# An antibody Fv against an archaeal antitoxin domain

The starting design is an antibody Fv directed at an antitoxin Xre/MbcA/ParS-like toxin-binding domain-containing protein from Candidatus Woesearchaeota. All structures here are computer models, and the binding outcomes are predictions drawn from them, not measurements.

Target sequence: MEKEDIEHILKQHKKLLDKPRSCISEAEQGVLNKYNSLLNQIPKDIKDAMEGVIKEDNYVEWYYSPNEFLGKPPYESPKKEVMDTIHCIEWGIPS

Starting design: VH: QVQLVESGPEMRKPGESLKISCKTSGYNLKYDYIAWVRQLPGKGLQWMGIINVFKSSTRYHPSVQGHVTMSTDSSLTTAYLQWSSLKASDTGIYYCARTDFDALTNEYDVSWGQGTLVTVSS VL: DIQLTQSPDSLAVSLGERATINCKSSQSLFYSSFNRNMLAWYQHKSGQPPKLLFFWNTIRASGVSDRFSGSGSGTDFTLTIDNLQAEDVALYYCQHSYGSPYNFGQGTKLEIK

Predicted complex (target, then binder):
């Protein structure tokens, strides 16, 4: 899936978040299907690392959106750097 | 905004047990971290440890490892700090802190309890 | 364990002047894969909980005056307070989050001269 297509899916999915299921058009169901496909394409080890660290509803947007700390979206980044970023979110935030 | 309310002042003798609490205003702590920070008499701030509430995973400062236990309730609205056997050197003020980091926006905030005075003397 | 040493232990600065507080780490706090220094600054006033000023060295916490700045890298970090105001009288702490335990520095007392 191309970068522009991913960005489009993320934007369209946000518009659907509060919409009742009965109001979802056939085209909008296509957006939901593509969004679920993006979720399923997240590597299992990364998804496991995100659990309890990043809100589950935010997995797709986090993994596919530009990330300030990586300088690019996590899906375009080396896995080690993505895992290190999740670790820093988990344990590197001062308190 | 999240408010953390710590349990009230405690007076104990050495060797006694104690459990103090840090309660939210009903907010679920599922994606939050709770840290415990203390200030002993005449000393600065000391980080004691942190708990990832969802995973129930903890990290303790070595100086309190095995001496204290951090935990949460099943509803994930209250964090606890517990001693099985207090020492006079545990006298101090104990703060809980909630870290709220939004991984999408990189917004960061820390909410603090008001502090719990713990006095341990013979 | 990583130890943080602040300097000075106390300082007095005239109103409107610049206060500078240093924090030195026993090892680098730079996390290369994250491109960040894992250091925070806190203000602690008597009778109040601590207040976060900066995290990851240079990122300002919400509601912190632009008179405050965090700088440095690696092992040497500085908190600078420009145009010092009476409300800035407090204890100041650095804290790292590079790895457990997340030690604080010993603190620096800031007073008005």
């Amino acid at each position: 899936m191309e970068k522009e297509d991913i960005e489009h899916i993320l934007k369209q999915h946000k518009k659907l978040l509060d919409k009742p299921r009965s109001c979802i058009s056939e085209a909008e169901q296509g957006v939901l299907n593509k969004y679920n496909s993006l979720l399923n394409q997240i590597p299992k080890d990364i998804k496991d690392a995100m659990e309890g660290v990043i809100k589950e509803d935010n997995y797709v947007e986090w993994y596919y959106s530009p990330n300030e700390f990586l300088g690019k979206p996590p899906y375009e980044s080396p896995k080690k750097e993505v895992m290190d970023t999740i670790h820093c979110i988990e344990w590197g935030i001062p308190s | 905004q999240v408010q953390l309310v710590e349990s009230g002042p405690e007076m104990r003798k050495p060797g006694e047990s104690l459990k103090i609490s840090c309660k939210t205003s009903g907010y679920n702590l599922k994606y939050d971290y709770i840290a415990w920070v203390r200030q002993l008499p005449g000393k600065g701030l000391q980080w004691m440890g942190i708990i990832n509430v969802f995973k129930s995973s903890t990290r303790y400062h070595p100086s309190v490892q095995g001496h204290v236990t951090m935990s949460t309730d099943s509803s994930l609205t209250t964090a606890y700090l517990q001693w099985s056997s207090l020492k006079a050197s545990d006298t101090g003020i104990y703060y809980c802190a909630r870290t709220d980091f939004d991984a999408l926006t990189n917004e960061y905030d820390v909410s603090w309890g008001q502090g719990t005075l713990v006095t341990v003397s013979s | 364990d990583i130890q943080l040493t602040q300097s000075p232990d106390s300082l007095a600065v005239s109103l409107g002047e610049r206060a500078t507080i240093n924090c030195k780490s026993s090892q680098s706090l730079f996390y290369s894969s994250f491109n960040r220094n894992m250091l925070a600054w806190y203000q602690h006033k008597s009778g109040q909980p601590p207040k976060l000023l900066f995290f990851w060295n240079t990122i300002r916490a919400s509601g912190v005056s632009d008179r405050f700045s965090g700088s440095g890298s690696g092992t040497d970090f500085t908190l600078t307070i420009d145009n010092l105001q009476a409300e800035d009288v407090a204890l100041y702490y650095c804290q790292h989050s590079y790895g457990s335990p997340y030690n604080f520095g010993q603190g620096t007392k800031l007073e008005i001269k």

HC and LC mark the binder's heavy and light chains, each numbered sequentially; residues without either label belong to the target.

The Fv surrounds the target's last helix and its tail, Gly92 to Ser95. CDR-H1 and CDR-H2 meet the Glu51 to Lys55 loop, Glu90 and Trp91. CDR-H3 reaches Phe69, Ile89 and Ile93, while the light chain covers Phe69, Cys88 and the tail. Salt bridges join HC Lys55 to Glu90 and LC Arg36 to Glu68. Each round is built on, and compared with, the best design so far.

## Round 1: HC R59K/LC S97N

HC Arg59 in CDR-H2 rests against Trp91. LC Ser97 in CDR-L3 hydrogen-bonds to the Gly92 backbone and touches Pro94. What follows from lysine and asparagine here?

Prediction: Binding is essentially unchanged, and neither substitution is kept. HC Lys59 still meets Trp91, while LC Asn97 bonds to the backbone of Gly92 and Ile93. Each probably does much the same job as its predecessor.

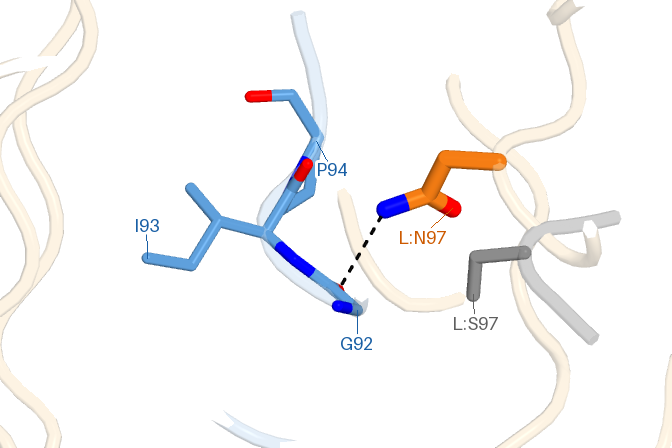
LC S97N beside Gly92, Ile93 and Pro94, with the old side chain gray, the new one orange and target residues blue. Only one of the repeated predictions is pictured each time, with dashes for its possible hydrogen bonds; the text goes by what most predictions agree on, which may be fewer bonds.

## Round 2: HC Y33W

HC Tyr33 in CDR-H1 lies against Glu90 and Trp91 and bonds to the Glu90 backbone. How does a larger ring fare?

Prediction: Modeled binding stays level, so tyrosine remains. The tryptophan keeps the backbone bond and exchanges Trp91 for Val53 and Pro94, and HC Thr99 also meets Pro94. Gains and losses seem to cancel.

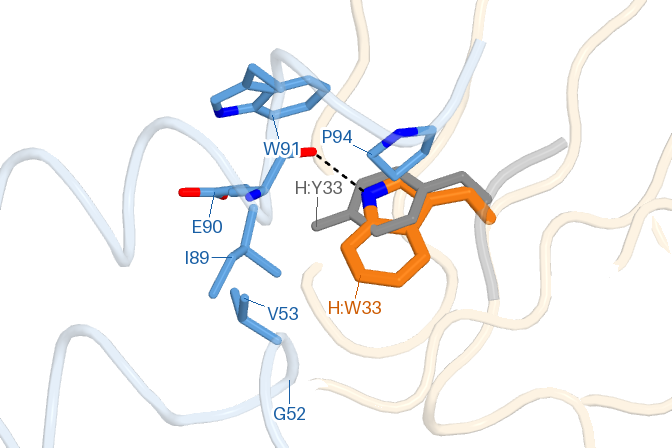
HC Y33W with Val53, Glu90, Trp91 and Pro94.

## Round 3: HC R59A/HC Y108L/LC S97G

HC Arg59 touches Trp91, and LC Ser97 contacts Gly92 and Pro94. HC Tyr108 in CDR-H3 covers Ile93 and Pro94, bonding to the latter's backbone. What happens when all three shrink?

Prediction: No clear change in binding is expected, and the set is dropped. HC Ala59 loses Trp91, HC Leu108 retains only Ile93, and LC Gly97 merely grazes the target. The contacts do not explain this tolerance, but the lost interactions appear dispensable here.

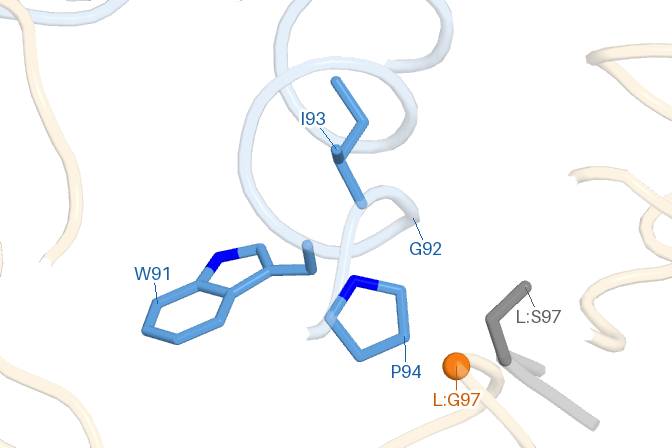
LC S97G near Trp91, Gly92, Ile93 and Pro94.

## Round 4: LC F34S

LC Phe34 in CDR-L1 sits against Phe69 and Cys88. What does a small polar side chain do there?

Prediction: The substitution is predicted to weaken binding and is discarded. The complex cannot be modeled reliably, so its contacts are unknown. Serine probably leaves this nonpolar patch poorly covered.

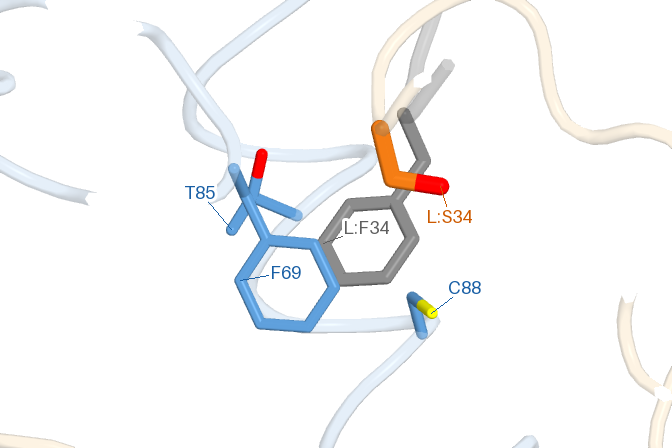
LC F34S with Phe69, Thr85 and Cys88.

## Round 5: HC F101L/LC Y102W

HC Phe101 in CDR-H3 nestles among Phe69, Ile89 and Ile93. LC Tyr102 in CDR-L3 bonds to the Trp91 backbone. What comes of replacing both rings?

Prediction: Together they are predicted to diminish binding, and both are set aside. No dependable pose emerges. Leucine may underfill the hydrophobic site, and tryptophan lacks tyrosine's hydroxyl; either could be responsible.

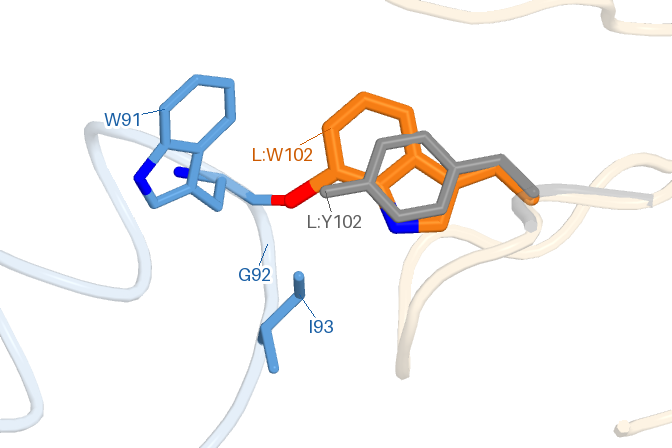
LC Y102W near Trp91, Gly92 and Ile93.

## Round 6: HC F101L/LC R36I

HC Phe101 contacts Phe69, Ile89 and Ile93, while LC Arg36 in CDR-L1 pairs with Glu68 and leans on Phe69. How do two aliphatic replacements compare?

Prediction: This pair is predicted to weaken binding, so the starting design stands. The pose is again uncertain. Isoleucine cannot form the salt bridge, but the recurrence of HC F101L casts suspicion on the missing phenyl ring.

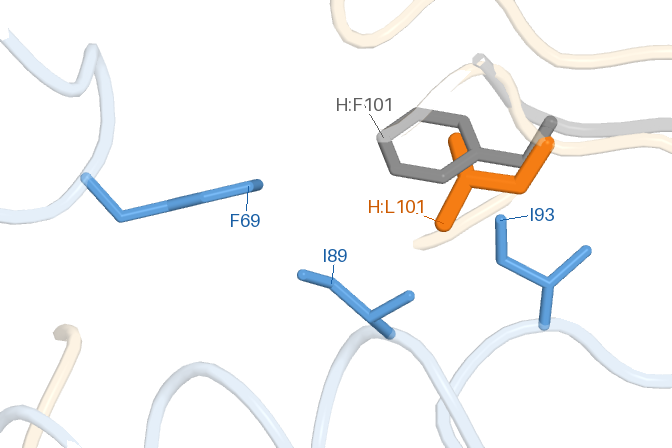
HC F101L among Phe69, Ile89 and Ile93.

## Round 7: HC N52Q

HC Asn52 in CDR-H2 only brushes Gly52, Glu90 and Trp91. What difference does an extra methylene make?

Prediction: Glutamine is predicted to strengthen binding and is carried forward. It hydrogen-bonds to Glu90 and settles against Trp91. The added length likely brings its amide within reach of the carboxylate.

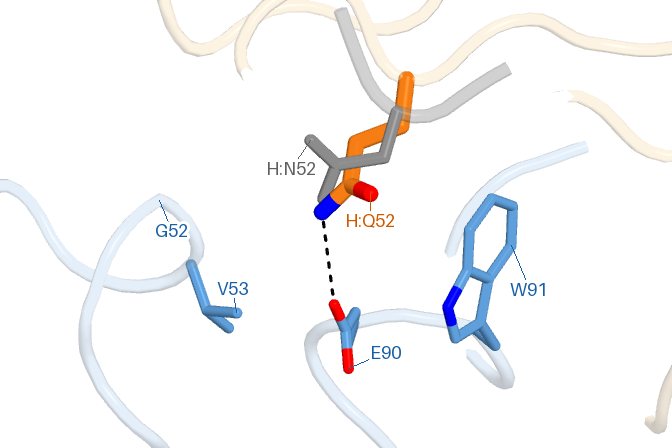
HC N52Q with Gly52, Val53, Glu90 and Trp91.

## Round 8: HC Y31R/LC S33D

HC Tyr31 in CDR-H1 lies along Gly52, Ile54 and Lys55. LC Ser33 in CDR-L1 touches Asp84. What is the effect of charging both positions?

Prediction: Computed binding falls sharply, and neither substitution survives. Without a trustworthy pose the cause is unclear, but each could put like charges together: arginine near Lys55, and aspartate near Asp84.

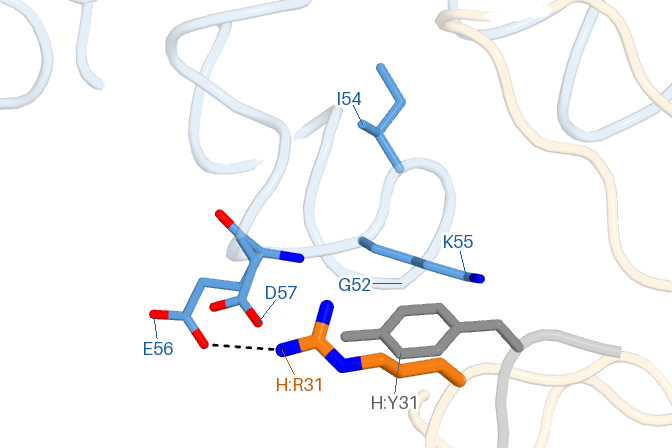
HC Y31R beside Gly52, Ile54, Lys55, Glu56 and Asp57.

## Round 9: HC R59M/LC F34R/LC Q95H

HC Arg59 meets Trp91, and LC Phe34 now spans Phe69, Cys88, Ile89 and Ile93. LC Gln95 in CDR-L3 bonds to the Ser95 backbone. How does this trio of replacements fare?

Prediction: It is predicted to diminish binding greatly and is not kept. HC Met59 still touches Trp91, but LC Arg34 loses both isoleucines, and LC His95 contacts Ser95 without the hydrogen bond. LC Trp56 also loses Ile93, and HC Asn106 loses Phe69. Charge on the nonpolar patch is a plausible cause, though the lost bond may contribute.

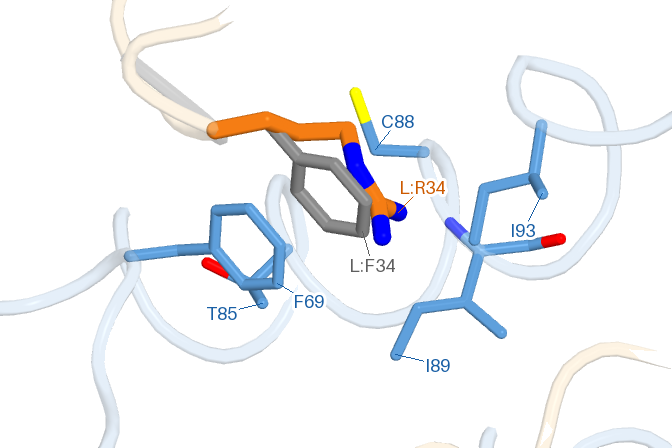
LC F34R with Phe69, Thr85, Cys88, Ile89 and Ile93.

## Round 10: HC F54Y/LC F34I/LC F55W

HC Phe54 in CDR-H2 rests on Glu51 and Gly52, and LC Phe34 covers the patch around Phe69 and Cys88. LC Phe55, in the framework, has no lasting target contact. What do these substitutions do together?

Prediction: The combination is predicted to boost binding and becomes the best design so far. HC Tyr54 adds a hydrogen bond to Glu51, LC Ile34 meets Phe69, Thr85 and Cys88, and LC Trp55 reaches Pro94. LC Tyr31 gains Asp84 and His87, while the salt bridge from LC Arg36 to Glu68 disappears. Credit cannot be divided, but LC position 34 seems to need hydrophobicity more than a ring.

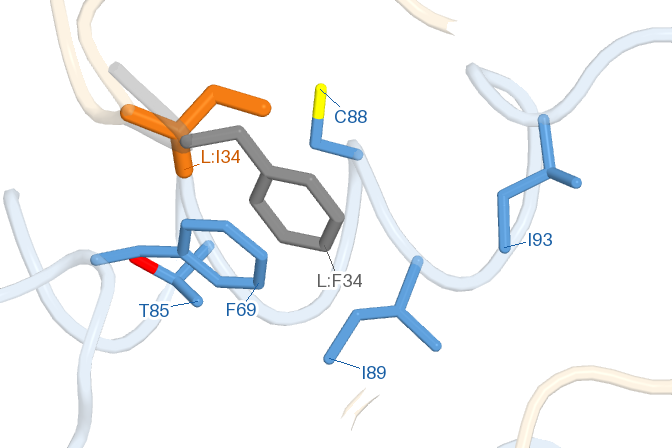
LC F34I with Phe69, Thr85, Cys88, Ile89 and Ile93.

## Round 11: HC F101L/LC Y31M

HC Phe101 now touches Ile89 and Ile93. LC Tyr31 in CDR-L1 lies along the helix at Asp84, His87 and Cys88. What happens with flexible chains in their place?

Prediction: The pair is predicted to weaken binding severely and is dropped. The model cannot place the binder with any certainty. Both replacements give up broad, rigid surfaces, which may loosen the fit against the helix.

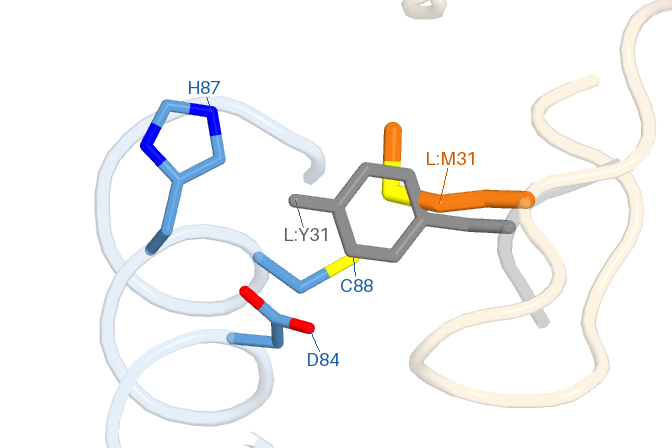
LC Y31M laid onto the earlier design's pose, near Asp84, His87 and Cys88.

## Round 12: HC Y33W/HC F101S

HC Tyr33 contacts Glu90 and Trp91, with a bond to the Glu90 backbone; HC Phe101 contacts Ile89 and Ile93. What results when one grows and the other shrinks?

Prediction: A large loss of binding is expected, and the best design so far stands. There is no reliable pose to inspect. Since HC Y33W alone is neutral in round 2, the likelier cause is serine, too small and polar for the isoleucines.

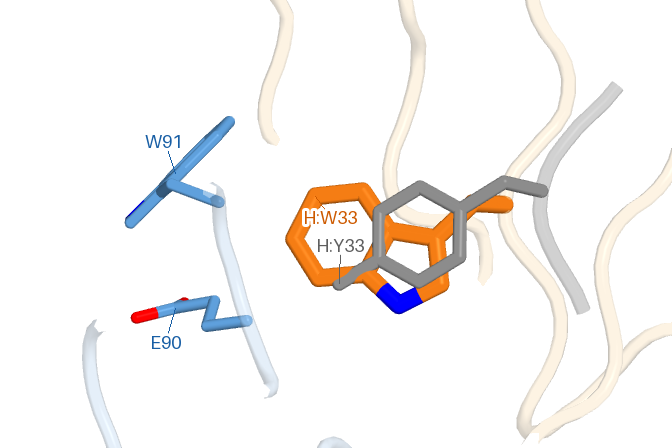
HC Y33W beside Glu90 and Trp91.

## Round 13: HC D100E/HC V110I

Neither HC Asp100 nor HC Val110, both in CDR-H3, makes a persistent target contact. Does slightly enlarging them matter?

Prediction: These substitutions are predicted to strengthen binding, and both are retained. HC Glu100 forms a salt bridge with target Lys55, while HC Ile110 just skims Pro94. HC Tyr33 shifts its packing to Ile93, and HC Gln52 from Trp91 to Glu90. Reaching Lys55 may help, though neither substitution is tested alone.

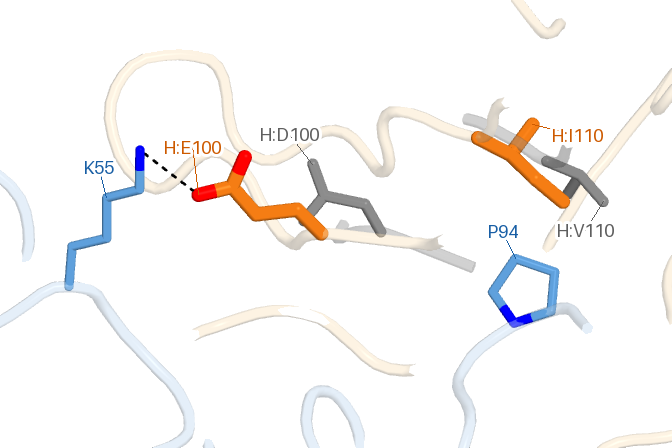
HC D100E/HC V110I with target Lys55 and Pro94.

## Round 14: HC Y31P

HC Tyr31 lies across Gly52, Ile54 and Lys55. How does proline behave here?

Prediction: Proline is predicted to diminish binding, so tyrosine stays. Only the Lys55 contact remains, and HC Ala35 loses Ser95. Proline probably covers too little of the target loop and may also reshape CDR-H1.

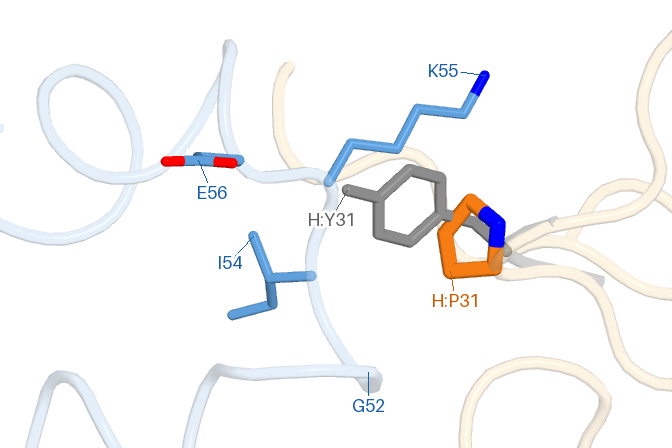
HC Y31P beside Gly52, Ile54, Lys55 and Glu56.

## Round 15: HC Y33W/HC E100L

HC Tyr33 now rests on Ile93, and HC Glu100 pairs with target Lys55. What do tryptophan and leucine bring?

Prediction: The pair is predicted to boost binding and is kept. HC Trp33 spans Val53, Glu90 and Ile93, HC Leu100 lies against Lys55, and HC Gln52 gains a bond to the Gly52 backbone. The salt bridge thus appears unnecessary; reaching the lysine, which has a nonpolar stem, may matter more than charge. Either substitution could account for the gain.

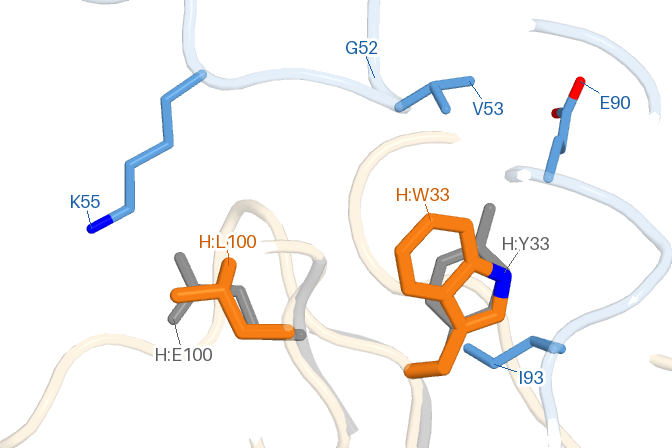
HC Y33W/HC E100L with Gly52, Val53, Lys55, Glu90 and Ile93.

## The best design and what the target wants

The round 15 design is the overall best, with a confidently modeled interface and predicted binding far stronger than at the start. It carries HC Y33W/N52Q/F54Y/D100L/V110I and LC F34I/F55W.

Final design: VH: QVQLVESGPEMRKPGESLKISCKTSGYNLKYDWIAWVRQLPGKGLQWMGIIQVYKSSTRYHPSVQGHVTMSTDSSLTTAYLQWSSLKASDTGIYYCARTLFDALTNEYDISWGQGTLVTVSS VL: DIQLTQSPDSLAVSLGERATINCKSSQSLFYSSINRNMLAWYQHKSGQPPKLLFWWNTIRASGVSDRFSGSGSGTDFTLTIDNLQAEDVALYYCQHSYGSPYNFGQGTKLEIK

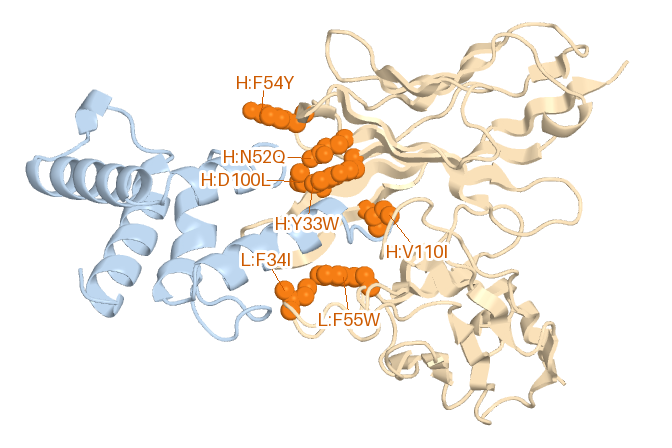
The whole final complex, with the target pale blue, the binder pale orange and side chains that differ from the start as orange spheres.

The predictions favor hydrophobic cover over Phe69, Cys88, Ile89 and Ile93. They support phenylalanine at HC 101, where every replacement accompanies weaker predicted binding, although none is tested alone. LC 34 suits isoleucine or phenylalanine, with LC Tyr31 nearby on the helix.

Along the Glu51 to Lys55 loop, they favor tyrosine at HC 31 and a side chain at HC 100 that reaches Lys55. Glutamine at HC 52, bonding to Glu90, is the only isolated gain. HC Trp33, HC Tyr54, HC Ile110 and LC Trp55 earn their places only in combinations. HC 59, HC 108 and LC 97 appear more forgiving.

The predictions argue against small or charged residues on the hydrophobic patch, against proline at HC 31 and, more tentatively, against like charges facing target Lys55 or Asp84.